How does an antibody grip a surface that mixes flexible, positively charged lysines with polar groups and small nonpolar patches? Charged groups need partners to repay the water they give up, while nonpolar ones need a close fit. This site, on an Arm DNA-binding domain-containing protein from Pseudomonas, spans a loop and helical surface.

Target: MIDKMPTGVEMNGKQLRIWFIFNGQRCREPLEGISKVNKAAIAYADNKRRTILTEIKEGRFDYAAHFPKSPRAACSQALAALR

Starting antibody Fv: VH: EVQLVESGGGLIQPGGSLRLSCAASGLTLSSSPMSWVRQAPGKGLEWVSVIFDPDFTLYADSVKGRFTISRDNSKNTLYLQMNSLRAEDTAVYYCARGPDEKNSWGQGTLVTVSS VL: DIQMTQSPSSLSASVGDRVTITCQASQDVGNELNWYQQKPGKAPKLLIYDATKLHTGVPSRFSGSGSGTDFTFTISSLQPEDIATYYCQQTDSLPYTFGQGTRLEIK

Predicted starting complex, target first:
Amino acid sequence: MIDKMPTGVEMNGKQLRIWFIFNGQRCREPLEGISKVNKAAIAYADNKRRTILTEIKEGRFDYAAHFPKSPRAACSQALAALR
Amino acid sequence: EVQLVESGGGLIQPGGSLRLSCAASGLTLSSSPMSWVRQAPGKGLEWVSVIFDPDFTLYADSVKGRFTISRDNSKNTLYLQMNSLRAEDTAVYYCARGPDEKNSWGQGTLVTVSS
Amino acid sequence: DIQMTQSPSSLSASVGDRVTITCQASQDVGNELNWYQQKPGKAPKLLIYDATKLHTGVPSRFSGSGSGTDFTFTISSLQPEDIATYYCQQTDSLPYTFGQGTRLEIK
């Protein structure tokens, strides 16, 4: 039984996704490789989000490395290049 | 057809190392969590390790610090690096997809750790 | 870790008998429970997932029920080819623990 979602981990229909702030924008990304949403999958999502937040803080977050199939990965890279 | 084929088992002395491989066909390893499960001769199933793509791994306490699970997505191959092997690590080692409704298992590879 | 306790540890039954195996989890696992069949010298095979759902190609004489902490696996009419060891596994929380197994024999 799933009691409570960690901060930034959410359901989008039957799919697990995470949200985080990057370059002033709220990003929402579904997690690949998750066929069932259970406590193990939620622990994985929480860990992945925490890793991303650390990488953003350290200035080394690579959006496309974490989310290679996301349409937002190309957009985020273009915005970063304009800076 | 989905196939998981383990290799790399054998006879090794205590303290030795082995690397197990699990080659996958008919599935993409990155599409689901992957596990190693072992079974000592005449005994039950024991979960050993799991990897979620890309960086989340967890280990049974009995192997933590000695075993490392990894995955090479370009070769569609799962690995288990086993160091500091002990007699109690003697088992058939299976790689398994999931667990979920698409669960599948390899045939297993035997690791024997004996003086 | 969530402990999974199967009962009985071994069982003898005649062809045609109804066979029941139980599995108890030390914590509530919802419906996250699988049942596996392992024949001698073979890898385990998934029979039931999510406590009650029959895996593709599995004969309908196999069934599962329960939720939370108490689960039941049933063979409605035992066949000679059902000689195997049966395992439950909780799939809710890491580590994905198995029961000790139930060895099923034909009288």

All structures and outcomes here are computed, not measured. Binder residues are labelled VH or VL and numbered sequentially along each chain; unlabelled residues are the target's. Each design is compared with the reference, the best so far.

## VH F52I

Problem: Where is VH F52I predicted to land relative to the reference?

Solution: Below it. In CDR-H2, VH F52 rests against I34, A40 and Y44, whereas the variant cannot be placed reliably. Branched isoleucine probably cannot span this patch as a flat ring does.

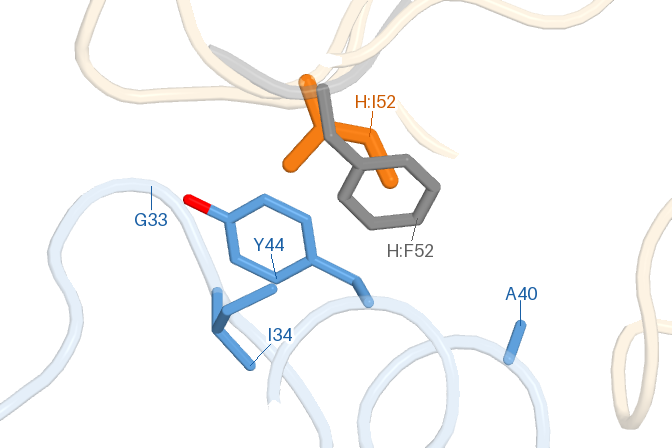
VH F52I near G33, I34, A40 and Y44, with the old side chain gray, the new one orange and target residues blue. Throughout, dashed lines are the polar contacts of just the one model drawn; the text goes by what most predictions agree on, which may be fewer bonds.

## VL V29I and VL G30S

Problem: In what direction, if any, would VL V29I with VL G30S move predicted binding?

Solution: Downward. Neither original CDR-L1 residue touches the target consistently, and the variant's placement is uncertain. Contacts do not explain the loss.

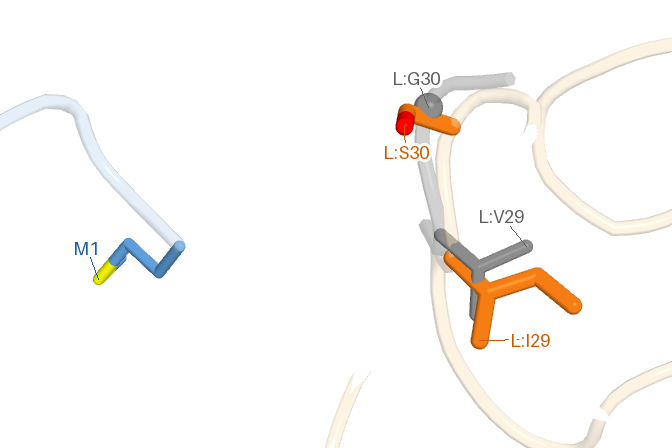
VL V29I and VL G30S with target M1.

## VH D53E

Problem: Does VH D53E leave predicted binding better or worse?

Solution: Neither; it looks about equal. The CDR-H2 aspartate only grazes Y44. The longer glutamate leans on Y44, hydrogen-bonds to it and forms a salt bridge with K48, while VH F52 loses A40. Added contacts need not bring a net gain, and the reference stays.

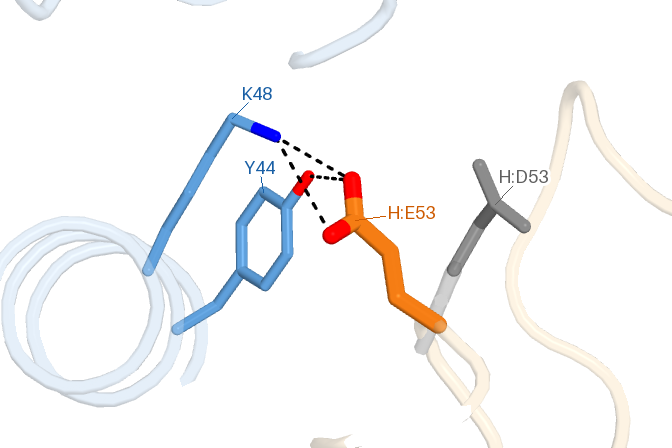
VH D53E with Y44 and K48, the old binder overlaid on the new pose.

## VL T91L

Problem: Is VL T91L expected to favour or disfavour binding?

Solution: It disfavours binding. VL T91 in CDR-L3 makes a backbone hydrogen bond to N38, and the variant has no dependable pose. Leucine has the same backbone atoms, so its nonpolar bulk may be the difficulty.

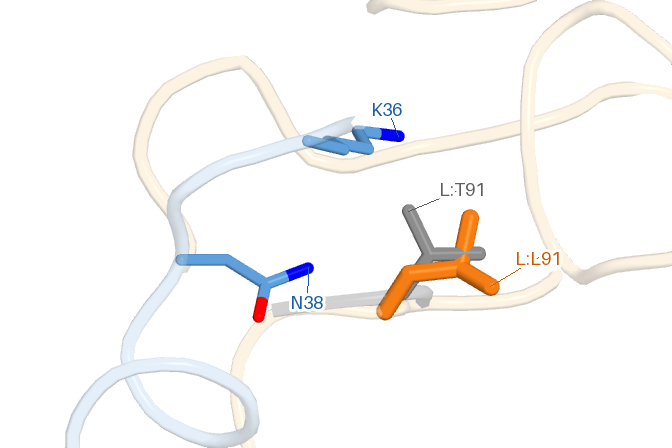
VL T91L with K36 and N38.

## VH D53I

Problem: Where does modelling place VH D53I against the reference?

Solution: Below it. The aspartate's light touch on Y44 gives way to an unresolved binding arrangement. Since glutamate is tolerated, this position may prefer an acidic or at least polar group.

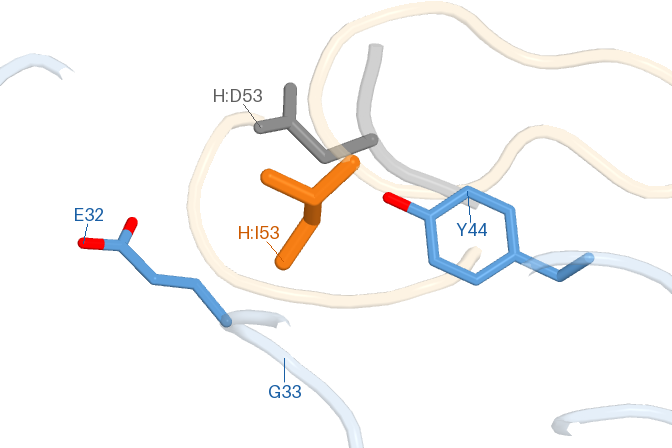
VH D53I with target E32, G33 and Y44.

## VH S30V and VL L94M

Problem: Which way, if any, would VH S30V with VL L94M shift computed binding?

Solution: Downward. VH S30 in CDR-H1 brushes G33, and VL L94 in CDR-L3 sits against A40. The variant's contacts are uncertain, and either the lost hydroxyl or the more flexible methionine could be responsible.

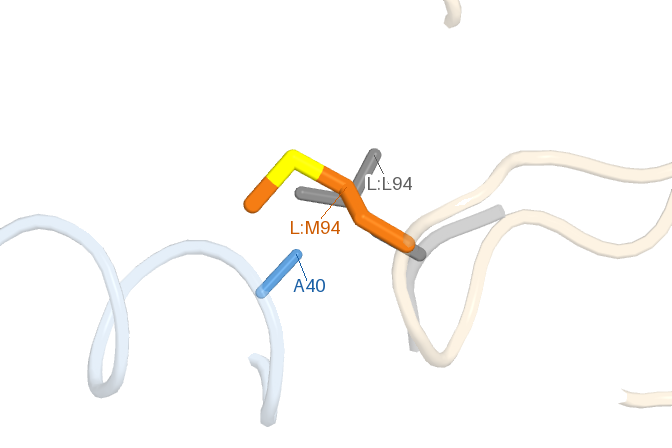
VL L94M with A40.

## VH F52Y and VL D92N

Problem: Do VH F52Y and VL D92N make predicted binding better or worse?

Solution: Worse. VL D92 in CDR-L3 forms a salt bridge with K39 and backbone hydrogen bonds with K39 and A40. Asparagine removes its charge, while tyrosine adds a hydroxyl to the ring facing I34, A40 and Y44. Either could hurt, and no trustworthy pose emerges.

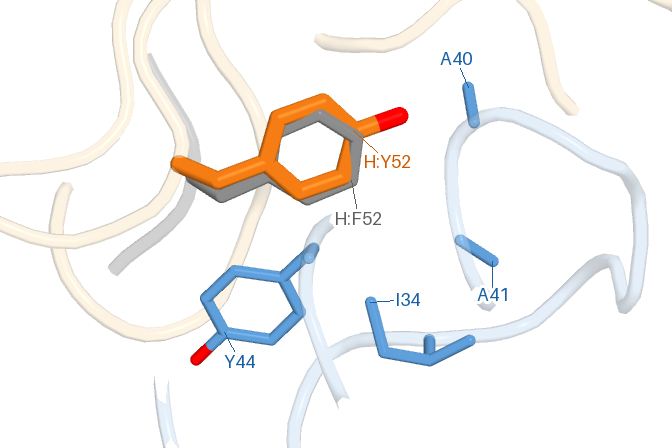
VH F52Y with I34, A40, A41 and Y44.

## VH D53N and VL E32K

Problem: Are VH D53N and VL E32K predicted to favour binding?

Solution: They disfavour it. VL E32 in CDR-L1 lies against K36 and N38, pairing its charge with K36. Lysine there might repel K36, although the acid beside Y44 is also lost. The variant's position remains unclear.

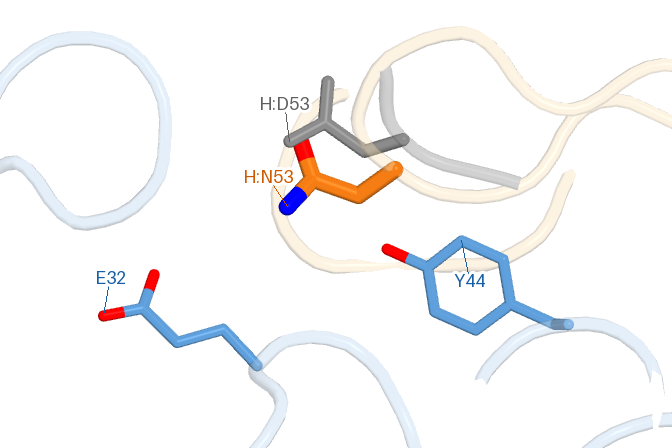
VH D53N with target E32 and Y44, the variant overlaid on the earlier pose.

## VL E32F

Problem: Where is VL E32F expected to land relative to the reference?

Solution: Far above it, becoming the new reference. Phenylalanine keeps contact with K36 and N38 but gives up the salt bridge, and VH F52 loses A40. The ring plausibly covers lysine's hydrocarbon stem without the cost of stripping water from a carboxylate, while VL D50 remains available for the charged tip.

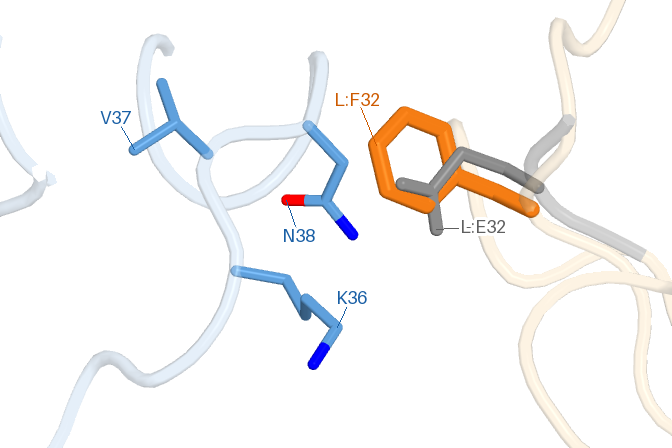
VL E32F with K36, V37 and N38.

## VH F52P and VL T91V

Problem: In what direction would VH F52P with VL T91V move modelled binding?

Solution: Sharply downward, with no credible pose. Proline removes the ring against I34 and Y44 and constrains the backbone. Valine removes a hydroxyl from the residue whose backbone bonds to N38. Their effects cannot be separated.

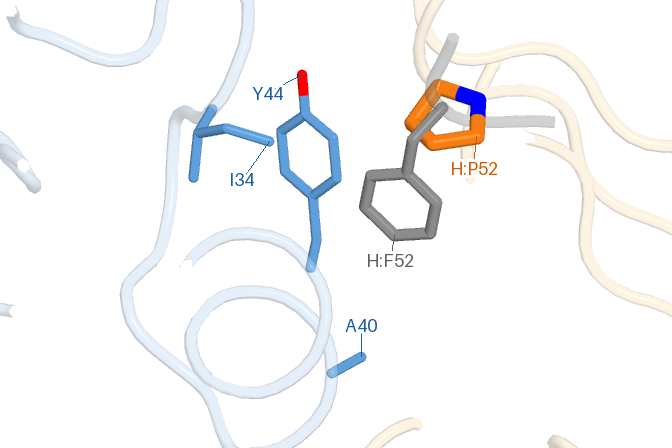
VH F52P with I34, A40 and Y44, the variant overlaid on the earlier pose.

## VL F32L and VL S93G

Problem: Do VL F32L and VL S93G leave expected binding better or worse?

Solution: Worse. Leucine keeps N38 but loses K36. In CDR-L3, serine skims K39 and A40, and glycine only K39. Elsewhere, VL Y96 gains a hydrogen bond to N38, but a salt bridge that VH D53 makes with K48 in the current reference disappears. Poorer coverage of K36 is one plausible cause.

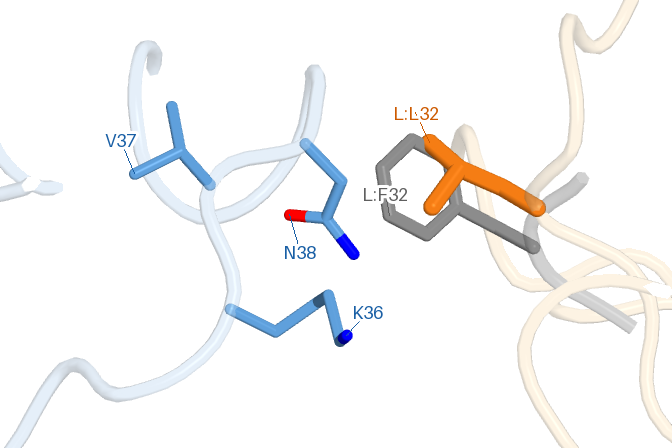
VL F32L with K36, V37 and N38.

## VL K53S and VL S93D

Problem: Do VL K53S and VL S93D favour or disfavour predicted binding?

Solution: They favour it, and both enter the reference. VL D93 settles against K39, which serine only skims. VL position 53, in CDR-L2, makes no lasting contact either way. Both substitutions make the binder more negative, which may suit this lysine-rich site, but neither is tested alone.

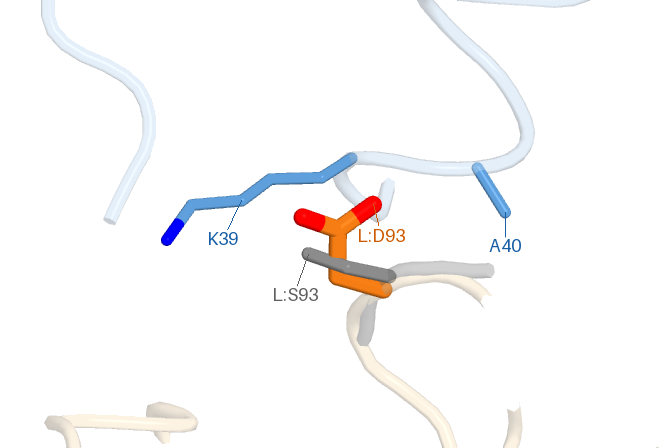
VL S93D with K39 and A40.

## VH F56V and VL D50K

Problem: Where does the prediction put VH F56V with VL D50K?

Solution: Far below the reference, without a well-defined pose. VH F56 in CDR-H2 covers A43, Y44 and N47, and VL D50 in CDR-L2 forms a salt bridge with K36. Shrinking the first and reversing the charge of the second could each be costly.

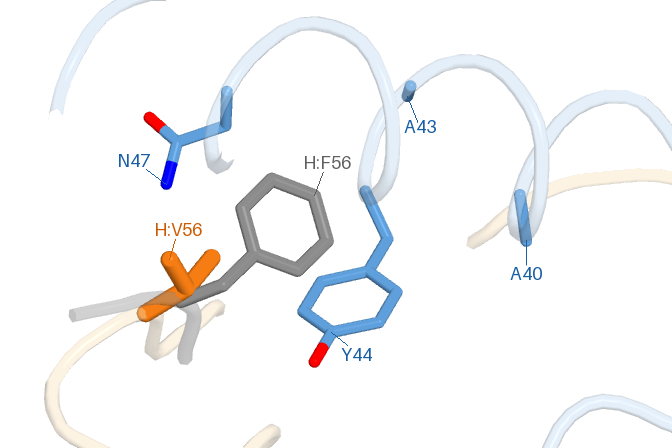
VH F56V with A40, A43, Y44 and N47, the variant overlaid on the earlier pose.

## VH F52T and VH F56R

Problem: Which way would VH F52T with VH F56R move predicted binding?

Solution: Steeply downward. Threonine loses I34 and Y44, arginine keeps Y44 but loses A43 and N47, and VH D53 parts from Y44 and K48. New hydrogen bonds from VL D28 to K39 and VL Y96 to N38 apparently cannot compensate. The two rings probably anchor CDR-H2.

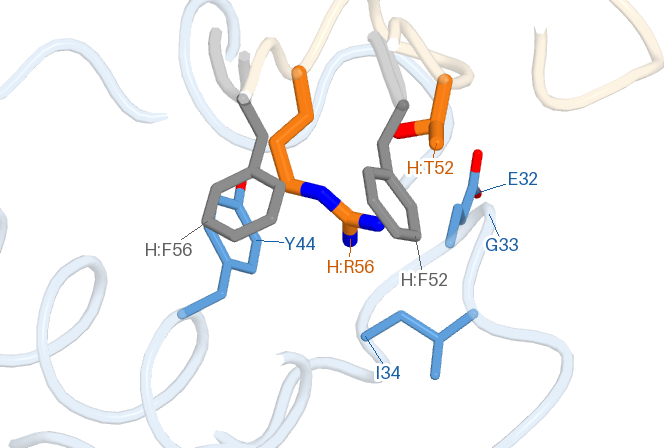
VH F52T and VH F56R with target E32, G33, I34 and Y44, the old binder overlaid on the new pose.

## VH L58V and VL T91D

Problem: Do VH L58V and VL T91D leave computed binding better or worse?

Solution: Better, and both are kept. VL D91 retains the backbone bond to N38 and adds a salt bridge with K36, whose pairing with VL D50 survives with less packing. VH D55 now touches T51. VH position 58 in CDR-H2 has no stable contact before or after, so the new charge pair is the likelier cause, though it is not isolated.

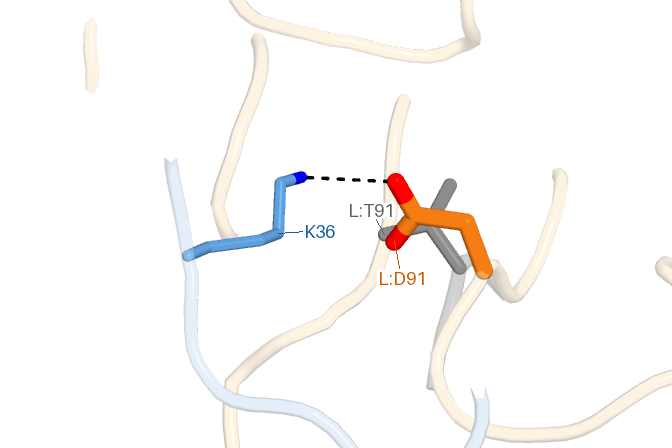
VL T91D with K36.

## What the predictions favour

The best design carries VH L58V and VL E32F, K53S, T91D and S93D. It is predicted to bind far better than the start, with a confidently modelled interface.

Final design: VH: EVQLVESGGGLIQPGGSLRLSCAASGLTLSSSPMSWVRQAPGKGLEWVSVIFDPDFTVYADSVKGRFTISRDNSKNTLYLQMNSLRAEDTAVYYCARGPDEKNSWGQGTLVTVSS VL: DIQMTQSPSSLSASVGDRVTITCQASQDVGNFLNWYQQKPGKAPKLLIYDATSLHTGVPSRFSGSGSGTDFTFTISSLQPEDIATYYCQQDDDLPYTFGQGTRLEIK

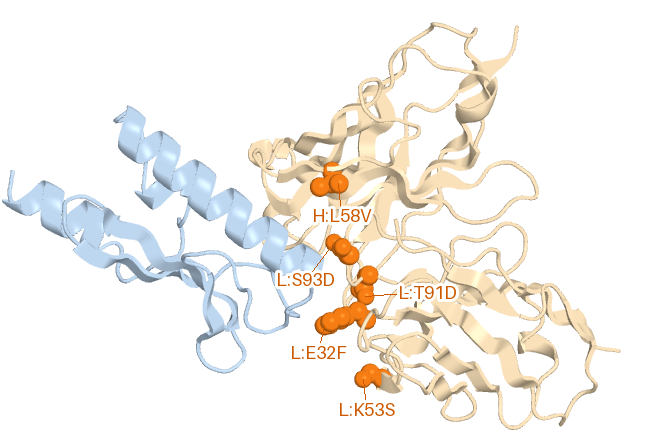
The final complex, with the target pale blue, the binder pale orange and side chains that differ from the start as orange spheres.

The predictions favour aromatic rings flanked by acids. Around K36, they favour phenylalanine at VL 32, the only gain traced to a single substitution, with aspartates at VL 50 and 91. VL D92 and VL D93 meet K39, backbone hydrogen bonds hold N38 through A40, and VL L94 and VL Y96 cover A40.

Around Y44, they favour phenylalanines at VH 52 and 56 and either acid at VH 53, within reach of K48. VH E101 adds a hydrogen bond to S35.

They disfavour replacing those rings, placing nonpolar side chains at VH 53 or VL 91, and facing K36 with lysine, although much of this evidence comes from paired substitutions. Negative charge may not help everywhere, since VH D55 already lies close to the target's E55.